Replacements in a minibinder against an HK97 gp10 family phage protein

The target is an HK97 gp10 family phage protein from Enterococcus, or possibly one domain of it.

Target sequence: MALKKIVIQSIEKEIDNYAKKMEKIIKEEAHVKTGALRDSITIEKESDGSRLIGVDVAKLKSDPRNVGGLDYSIPYYKGHSGYTIRPRKAKALSWVGKDGKRHFAKSVYIPPHAGDPFLKRAVLRRPKL

Starting binder sequence: PSEEEEALAAELLAELRRRMRATVESSGETRPPSDPGESPGIVIRGGRLWYRIPTEVLREVYEAERAA

Computed backbone of the complex, before any changes:
């Protein structure tokens, strides 16, 4: 009992430390206009002990820097054709820009994007265990 | 814990570290992705993008614990 507990606790700590290092690297690679994507990066633990490091969609959607409150993470990562963001209930879109000021628009066009595979870049930078 | 227990724990831990390192390193190196969102260790789960740290070594420890 004590031997297994000591080993499990030690390896769990090493995995958690590795996850924190990967979170930092992923945040560094998740470079976007206002930092909303970067700040949405989180660590979660699954029931089998796996660690998942990636986008907290609720946090991303609620970030005032996120135009339209959309989960843009997958289309941004994979690439997308152009699309327009329109307000759902309000008369205009409202968000906080890079200048820290609130901006308004009736619509915002998001031009085509080839993708930004920030997780792949992070994996290339992964530390040794 | 006794000196014997500490030595056994250190030896077991060293072996589990070796296996875990091999697993993590192979998950990042192997097959070329067939899909832009697919890569070793990168998954889409519950509509969310993740880097997944695999747990194969932990599974072995947990299975050994249940067998004991």
């Amino acid at each position: 009992m004590a031997l297994k507990k000591i080993v499990i606790q030690s390896i769990e700590k090493e995995i958690d430390n590795y996850a924190k290092k990967m979170e930092k690297i992923i945040k560094e690679e998740a470079h976007v206009k206002t930092g909303a994507l970067r700040d949405s990066i989180t660590i979660e633990k699954e029931s089998d002990g796996s660690r998942l490091i990636g986008v907290d969609v609720a946090k991303l959607k609620s970030d005032p820097r996120n135009v339209g409150g959309l989960d843009y993470s997958i289309p941004y990562y994979k690439g997308h054709s152009g699309y327009t963001i329109r307000p759902r209930k309000a008369k205009a879109l409202s968000w906080v820009g890079k200048d820290g000021k609130r901006h308004f628009a009736k619509s915002v066009y998001i031009p085509p994007h080839a993708g930004d595979p920030f997780l792949k870049r992070a994996v290339l930078r992964r530390p040794k265990l | 814990p006794s000196e014997e227990e500490e030595a056994l724990a250190a030896e077991l831990l060293a072996e589990l570290r070796r296996r875990m390192r091999a697993t993590v390193e192979s998950s990042g190196e192997t097959r070329p992705p067939s899909d832009p969102g697919e890569s070793p260790g990168i998954v889409i789960r519950g509509g969310r993008l993740w880097y997944r740290i695999p747990t194969e070594v932990l599974r072995e420890v947990y299975e050994a614990e249940r067998a004991a």

All structures and binding outcomes here are computed predictions, and none comes from an assay.

Trial 1. Q: What does Trp50Phe do in the binder's second strand? A: Computed binding is about unchanged. Trp50 spreads over target Thr42, Glu44, Leu52, Ile53 and Gly54, while the smaller Phe reaches only Leu52, and binder Arg48 loses target Val55 and Val57. These losses carry no clear cost, but the starting design stays.

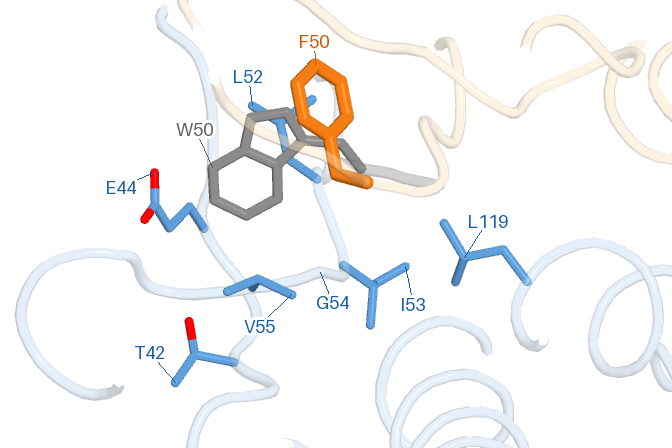
Trp50Phe near target Thr42, Glu44 and Leu52, with the old side chain gray, the new one orange and target residues blue. Each close-up shows one of several predicted models, with close polar atoms joined by dashes; a bond that most other predictions lack is treated as absent in the text.

Trial 2. Q: How does Arg31Ala, in a binder loop, fare? A: Predicted affinity stays about level. Neither side chain makes lasting contact with the target, which probably explains the indifference. Arg31 stays.

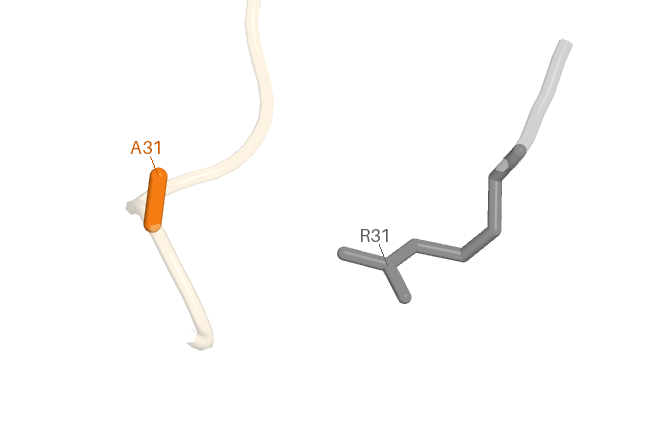
Arg31Ala, with the old binder overlaid on the new pose and no target residue near enough to draw.

Trial 3. Q: What follows from Gly28Ala in the binder's first helix? A: It is predicted to bind better and becomes the best design so far. Gly only grazes target Val123 and Arg126, whereas Ala rests against Arg126. Binder Glu25 trades a backbone hydrogen bond for a salt bridge with Arg126, and binder Tyr51 gains packing and a hydrogen bond with target Tyr18. The added methyl may both fill space and steady the helix.

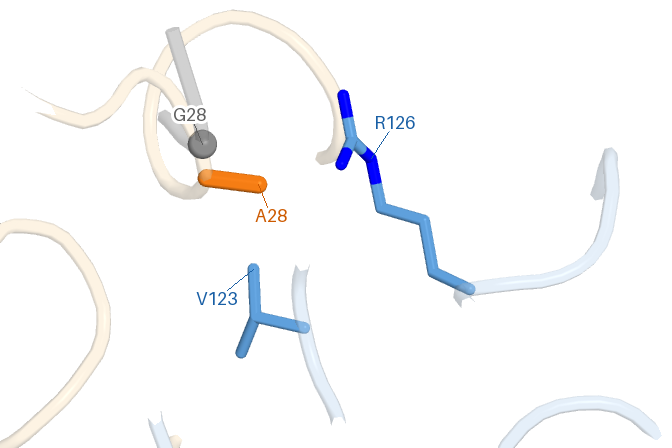
Gly28Ala beside target Val123 and Arg126.

Trial 4. Q: With Ala28 in place, what does Glu65Val do in the second helix? A: Computed binding goes down. Glu65 lies against target Lys4 and Ile8; Val keeps Lys4 but exchanges Ile8 for Val7, and binder Leu12 loses Val7. A short, branched side chain may suit this helix less well.

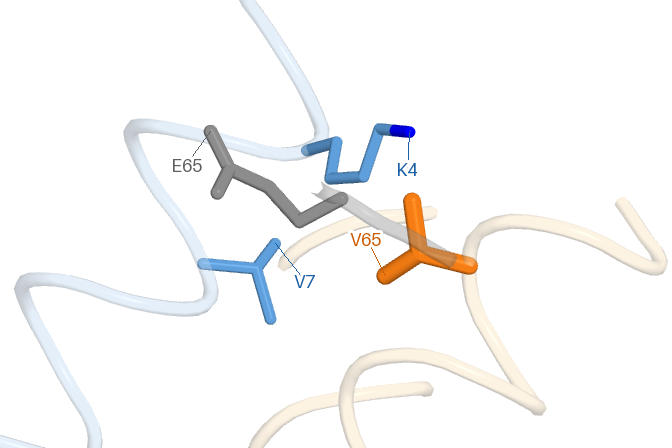
Glu65Val near target Lys4 and Val7, with the old binder overlaid on the new pose.

Trial 5. Q: How does Trp50Tyr compare in the second strand? A: It is inferior by the score. Tyr keeps only target Leu52 from the broad patch under Trp, and binder Arg45 loses its salt bridge to target Glu46. Phe shrank the same patch without clear cost, so ring size alone is an unlikely explanation.

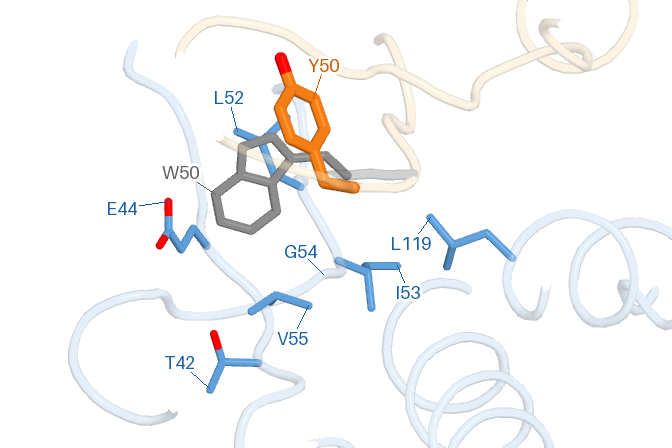
Trp50Tyr near target Glu44, Leu52, Ile53 and Gly54.

Trial 6. Q: What happens with Arg21Pro in the first helix? A: Predicted affinity decreases. Arg21 touches target Lys128 and hydrogen-bonds to the backbone of Leu129. Pro does neither, merely brushing Val123 and Arg126, and binder Arg17 loses its salt bridge to target Glu14. Proline may also distort the helix.

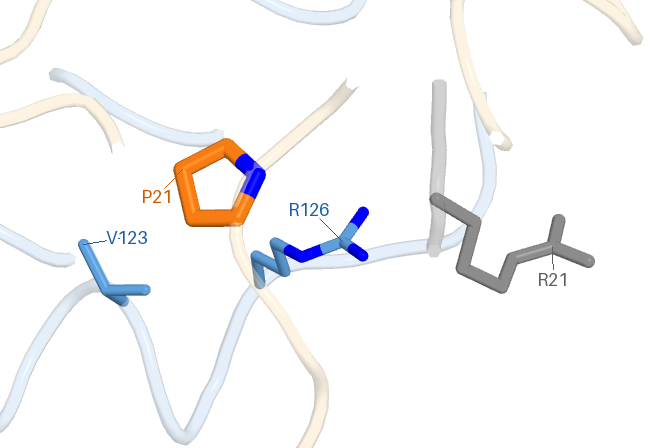
Arg21Pro near target Val123 and Arg126, with the old binder overlaid on the new pose.

Trial 7. Q: What is the effect of Arg52Lys in the second strand? A: The variant is predicted to bind worse. Arg52 forms salt bridges with target Glu46 and Asp48 and a hydrogen bond with Ser50. Lys still lies against Ser50 and Leu52 but loses those polar links. Arginine's broad, forked tip seems to matter beyond its charge.

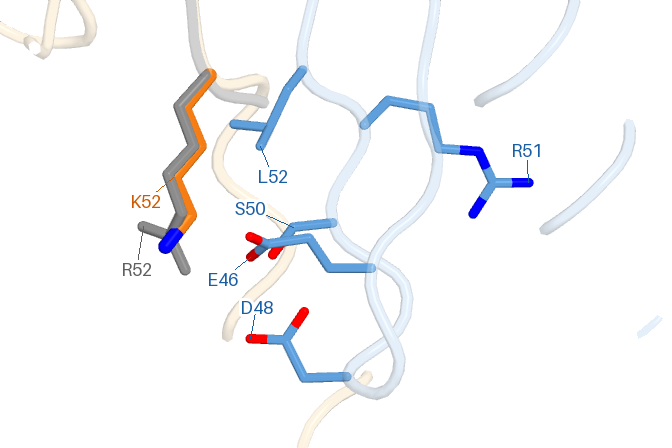
Arg52Lys among target Glu46, Asp48, Ser50 and Leu52.

Trial 8. Q: What does Tyr51Phe do in the same strand? A: Computed binding falls, so Tyr stays. Phe retains target Met22, Val123 and the backbone pairing with Ile53, but loses packing with Tyr18 and Ile53 and, lacking a hydroxyl, the hydrogen bond to Tyr18. Those losses may matter in this design.

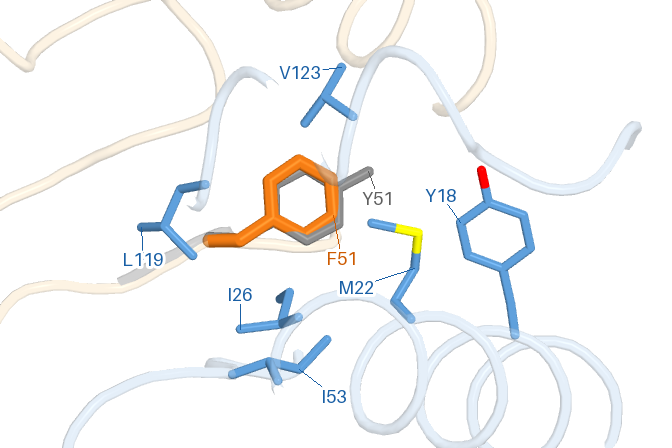
Tyr51Phe among target Tyr18, Met22, Ile53 and Val123.

Trial 9. Q: How does Arg52Ser fare? A: Predicted affinity goes down. Ser only skims target Arg51 and Leu52, and the links to Glu46, Asp48 and Ser50 disappear. Together with the Lys result, this suggests that the acidic patch favors arginine's reach and hydrogen bonding.

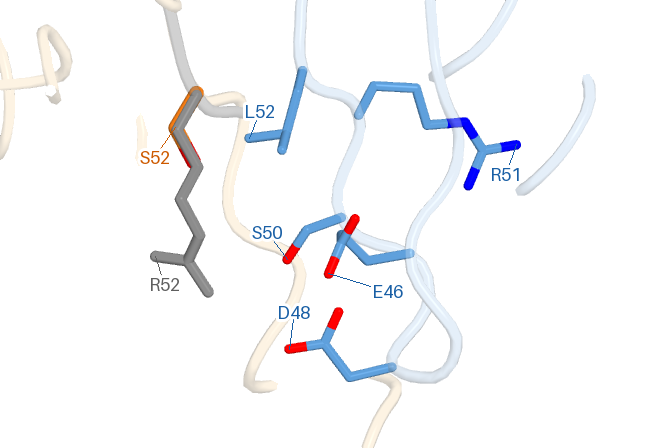
Arg52Ser near target Glu46, Asp48, Arg51 and Leu52.

Trial 10. Q: What comes of Arg21Met in the first helix? A: It is predicted to bind far worse. Met touches target Leu129 but cannot donate the hydrogen bond to its backbone, and contact with Lys128 goes. Pro also lacks that bond, which points to its value, though the contacts do not explain why Met costs more.

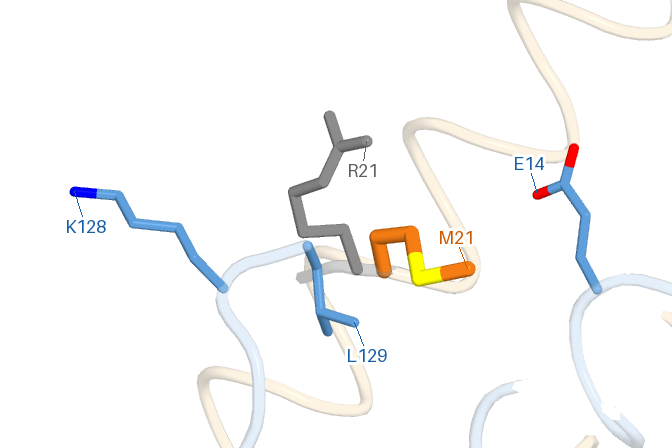
Arg21Met near target Lys128 and Leu129.

Trial 11. Q: What does Arg17Glu, a charge reversal in the first helix, do? A: Computed binding drops. Arg17's salt bridge with target Glu14 vanishes, and Glu finds no stable partner, plausibly because like charges repel. The binder shifts, separating its Leu13, Met20 and Val24 from target Ser10, Ile15 and Tyr18, respectively.

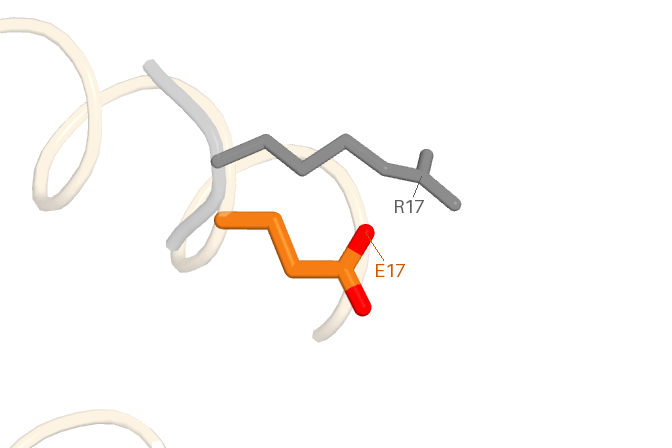
Arg17Glu, with the old binder overlaid on the new pose and no target residue near enough to draw.

Trial 12. Q: How does Pro32Leu, in a binder loop, compare? A: It is superior by the score and joins Ala28 in the best design so far. Pro has no persistent target contact, and Leu only grazes target Lys120. So little contact does not explain the gain; a change in loop flexibility is one possibility.

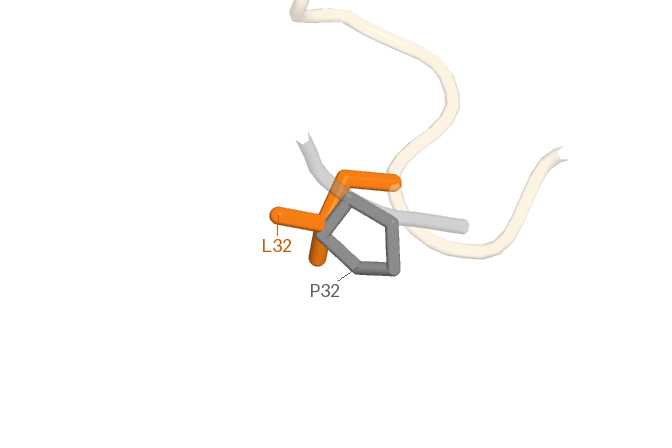
Pro32Leu, with no target residue near enough to draw.

Trial 13. Q: With Ala28 and Leu32 in place, what does Leu49Arg do in the second strand? A: Predicted affinity decreases sharply, and the variant cannot be placed reliably on the target. Leu49 pairs its backbone with target Val55 and nestles among Tyr77, Phe118 and Leu119. That hydrophobic pocket probably cannot accommodate a long, charged side chain.

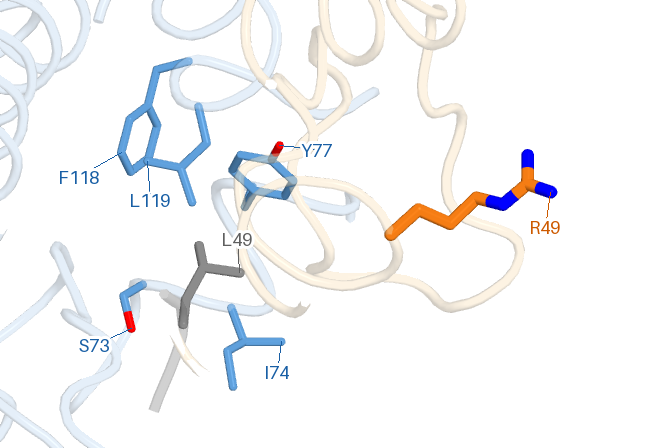
Leu49Arg near target Tyr77, Phe118 and Leu119, with the variant overlaid on the earlier design's pose.

Trial 14. Q: What follows from Arg17His in the first helix? A: Computed binding goes down steeply. His touches target Ile11 and Glu14, but a hydrogen bond to Glu14 replaces the salt bridge. Both replacements here suggest a need for positive charge, although the contacts leave unclear why His costs more than Glu.

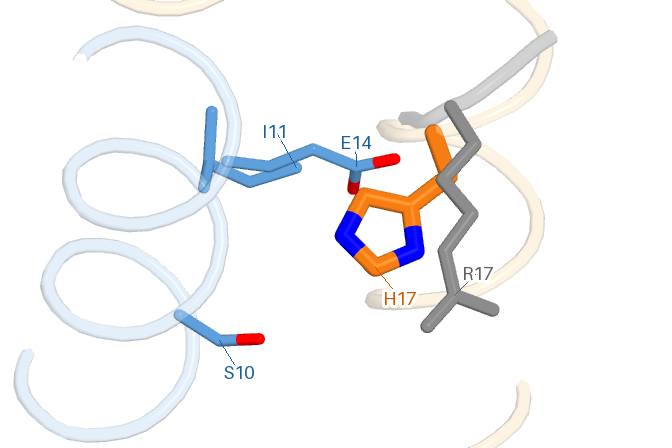
Arg17His beside target Ser10, Ile11 and Glu14.

Trial 15. Q: How does Leu49Phe fare in the second strand? A: It is predicted to bind worse. Phe lies against target Tyr77 and Lys78, giving up Phe118, Leu119 and the backbone pairing with Val55. The ring appears too bulky for the pocket, so shape probably matters alongside hydrophobicity.

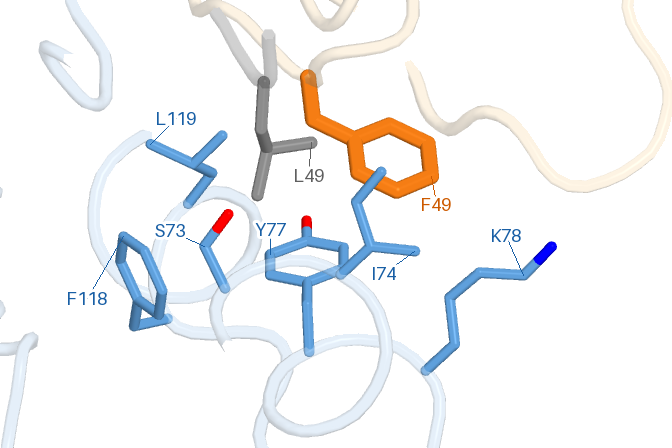
Leu49Phe near target Tyr77, Lys78, Phe118 and Leu119.

Trial 16. Q: What is the effect of Leu16Lys in the first helix? A: The variant is far inferior by the score. Leu16 rests on target Ile11, and Lys touches both Ile11 and Val7. Despite the added contact, placing a charge against these nonpolar residues is probably costly.

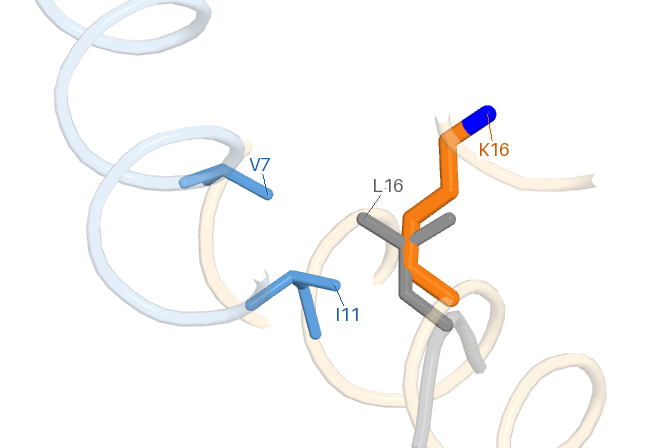
Leu16Lys beside target Val7 and Ile11.

Trial 17. Q: What does Leu58Lys do in the second helix? A: Predicted affinity declines. Leu58 also sits against target Ile11, while Lys leaves it and scarcely reaches Asp48. Binder Thr55 loses its hydrogen bonds to the backbone of target Asp48 and Ser50. Ile11 again appears to favor nonpolar neighbors.

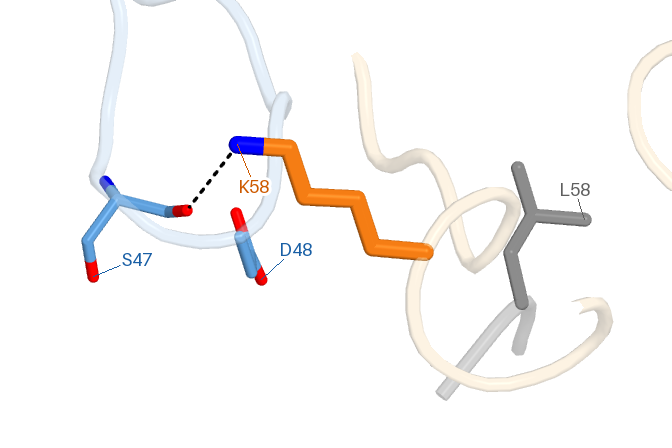
Leu58Lys near target Ser47 and Asp48, with the old binder overlaid on the new pose.

Trial 18. Q: What happens with Tyr51Val in the second strand? A: Computed binding decreases. Val keeps target Ile26, Val123 and the backbone pairing with Ile53, and gains Leu119, but loses side-chain contact with Tyr18, Met22 and Ile53. It may be too small to fill the ring's place.

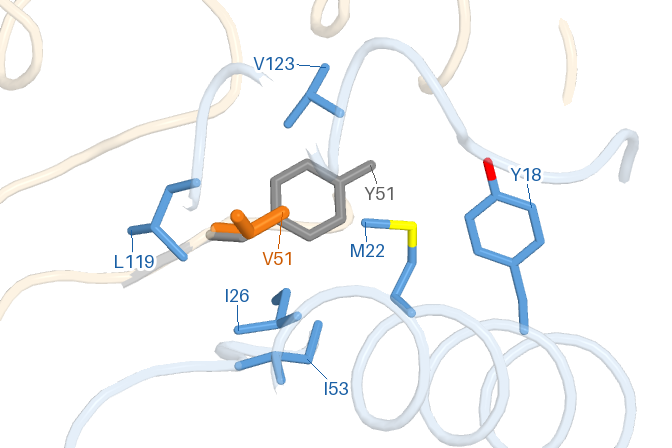
Tyr51Val among target Tyr18, Met22, Ile26, Leu119 and Val123.

Trial 19. Q: What does Tyr51Phe do with Leu32 now present? A: It is predicted to bind better and is kept. Phe again holds target Met22, Val123 and the backbone pairing with Ile53, while losing the Tyr18 hydrogen bond and packing with Tyr18, Ile26 and Ile53. The contacts do not explain the reversal from trial 8. The effect may depend on the binder's loop, or reflect variability in the predictions.

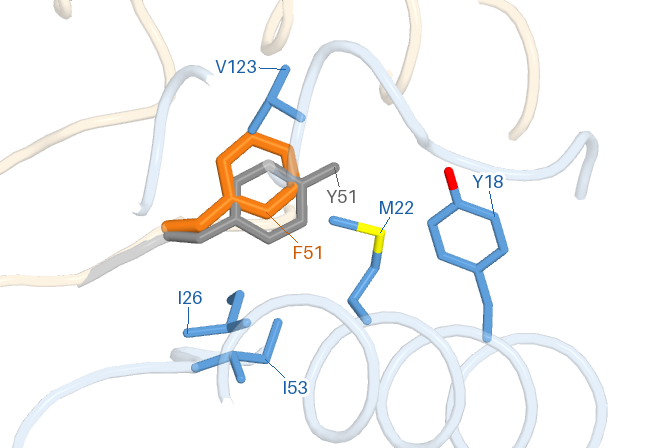
Tyr51Phe among target Tyr18, Met22, Ile26, Ile53 and Val123.

The best design overall is Gly28Ala+Pro32Leu+Tyr51Phe, which has a confidently modelled interface and is predicted to bind far better than the start.

Final binder sequence: PSEEEEALAAELLAELRRRMRATVESSAETRLPSDPGESPGIVIRGGRLWFRIPTEVLREVYEAERAA

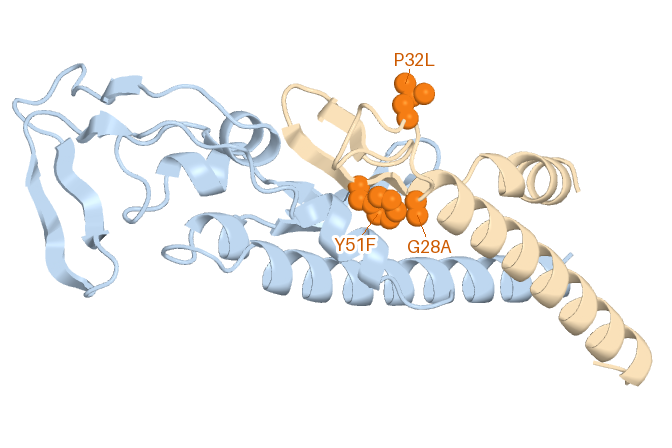
The final complex, with the target pale blue, the binder pale orange and side chains that differ from the start as orange spheres.

For this target, the predictions favor a binder strand paired with the target's backbone, flanked by helices that cover nonpolar surface. In the strand, they favor Leu49 in the pocket of target Tyr77, Phe118 and Leu119, and an aromatic ring at 51 against target Met22 and Val123, with the choice of Phe or Tyr depending on context. Binder position 50 tolerates Phe in place of Trp, but Tyr is disfavored. In the helices, Leu16 and Leu58 suit target Ile11, Ala28 suits target Arg126, and Glu is preferred to Val at 65. Leu is favored over Pro at binder loop position 32, for unclear reasons.

The predictions also favor arginine at binder position 17 for target Glu14, at 21 for the backbone of target Leu129, and at 52 for target Glu46 and Asp48. They weigh against replacing these arginines, even with Lys at 52, and against positive charge at 16, 49 or 58, a bulky ring at 49 and a small side chain at 51.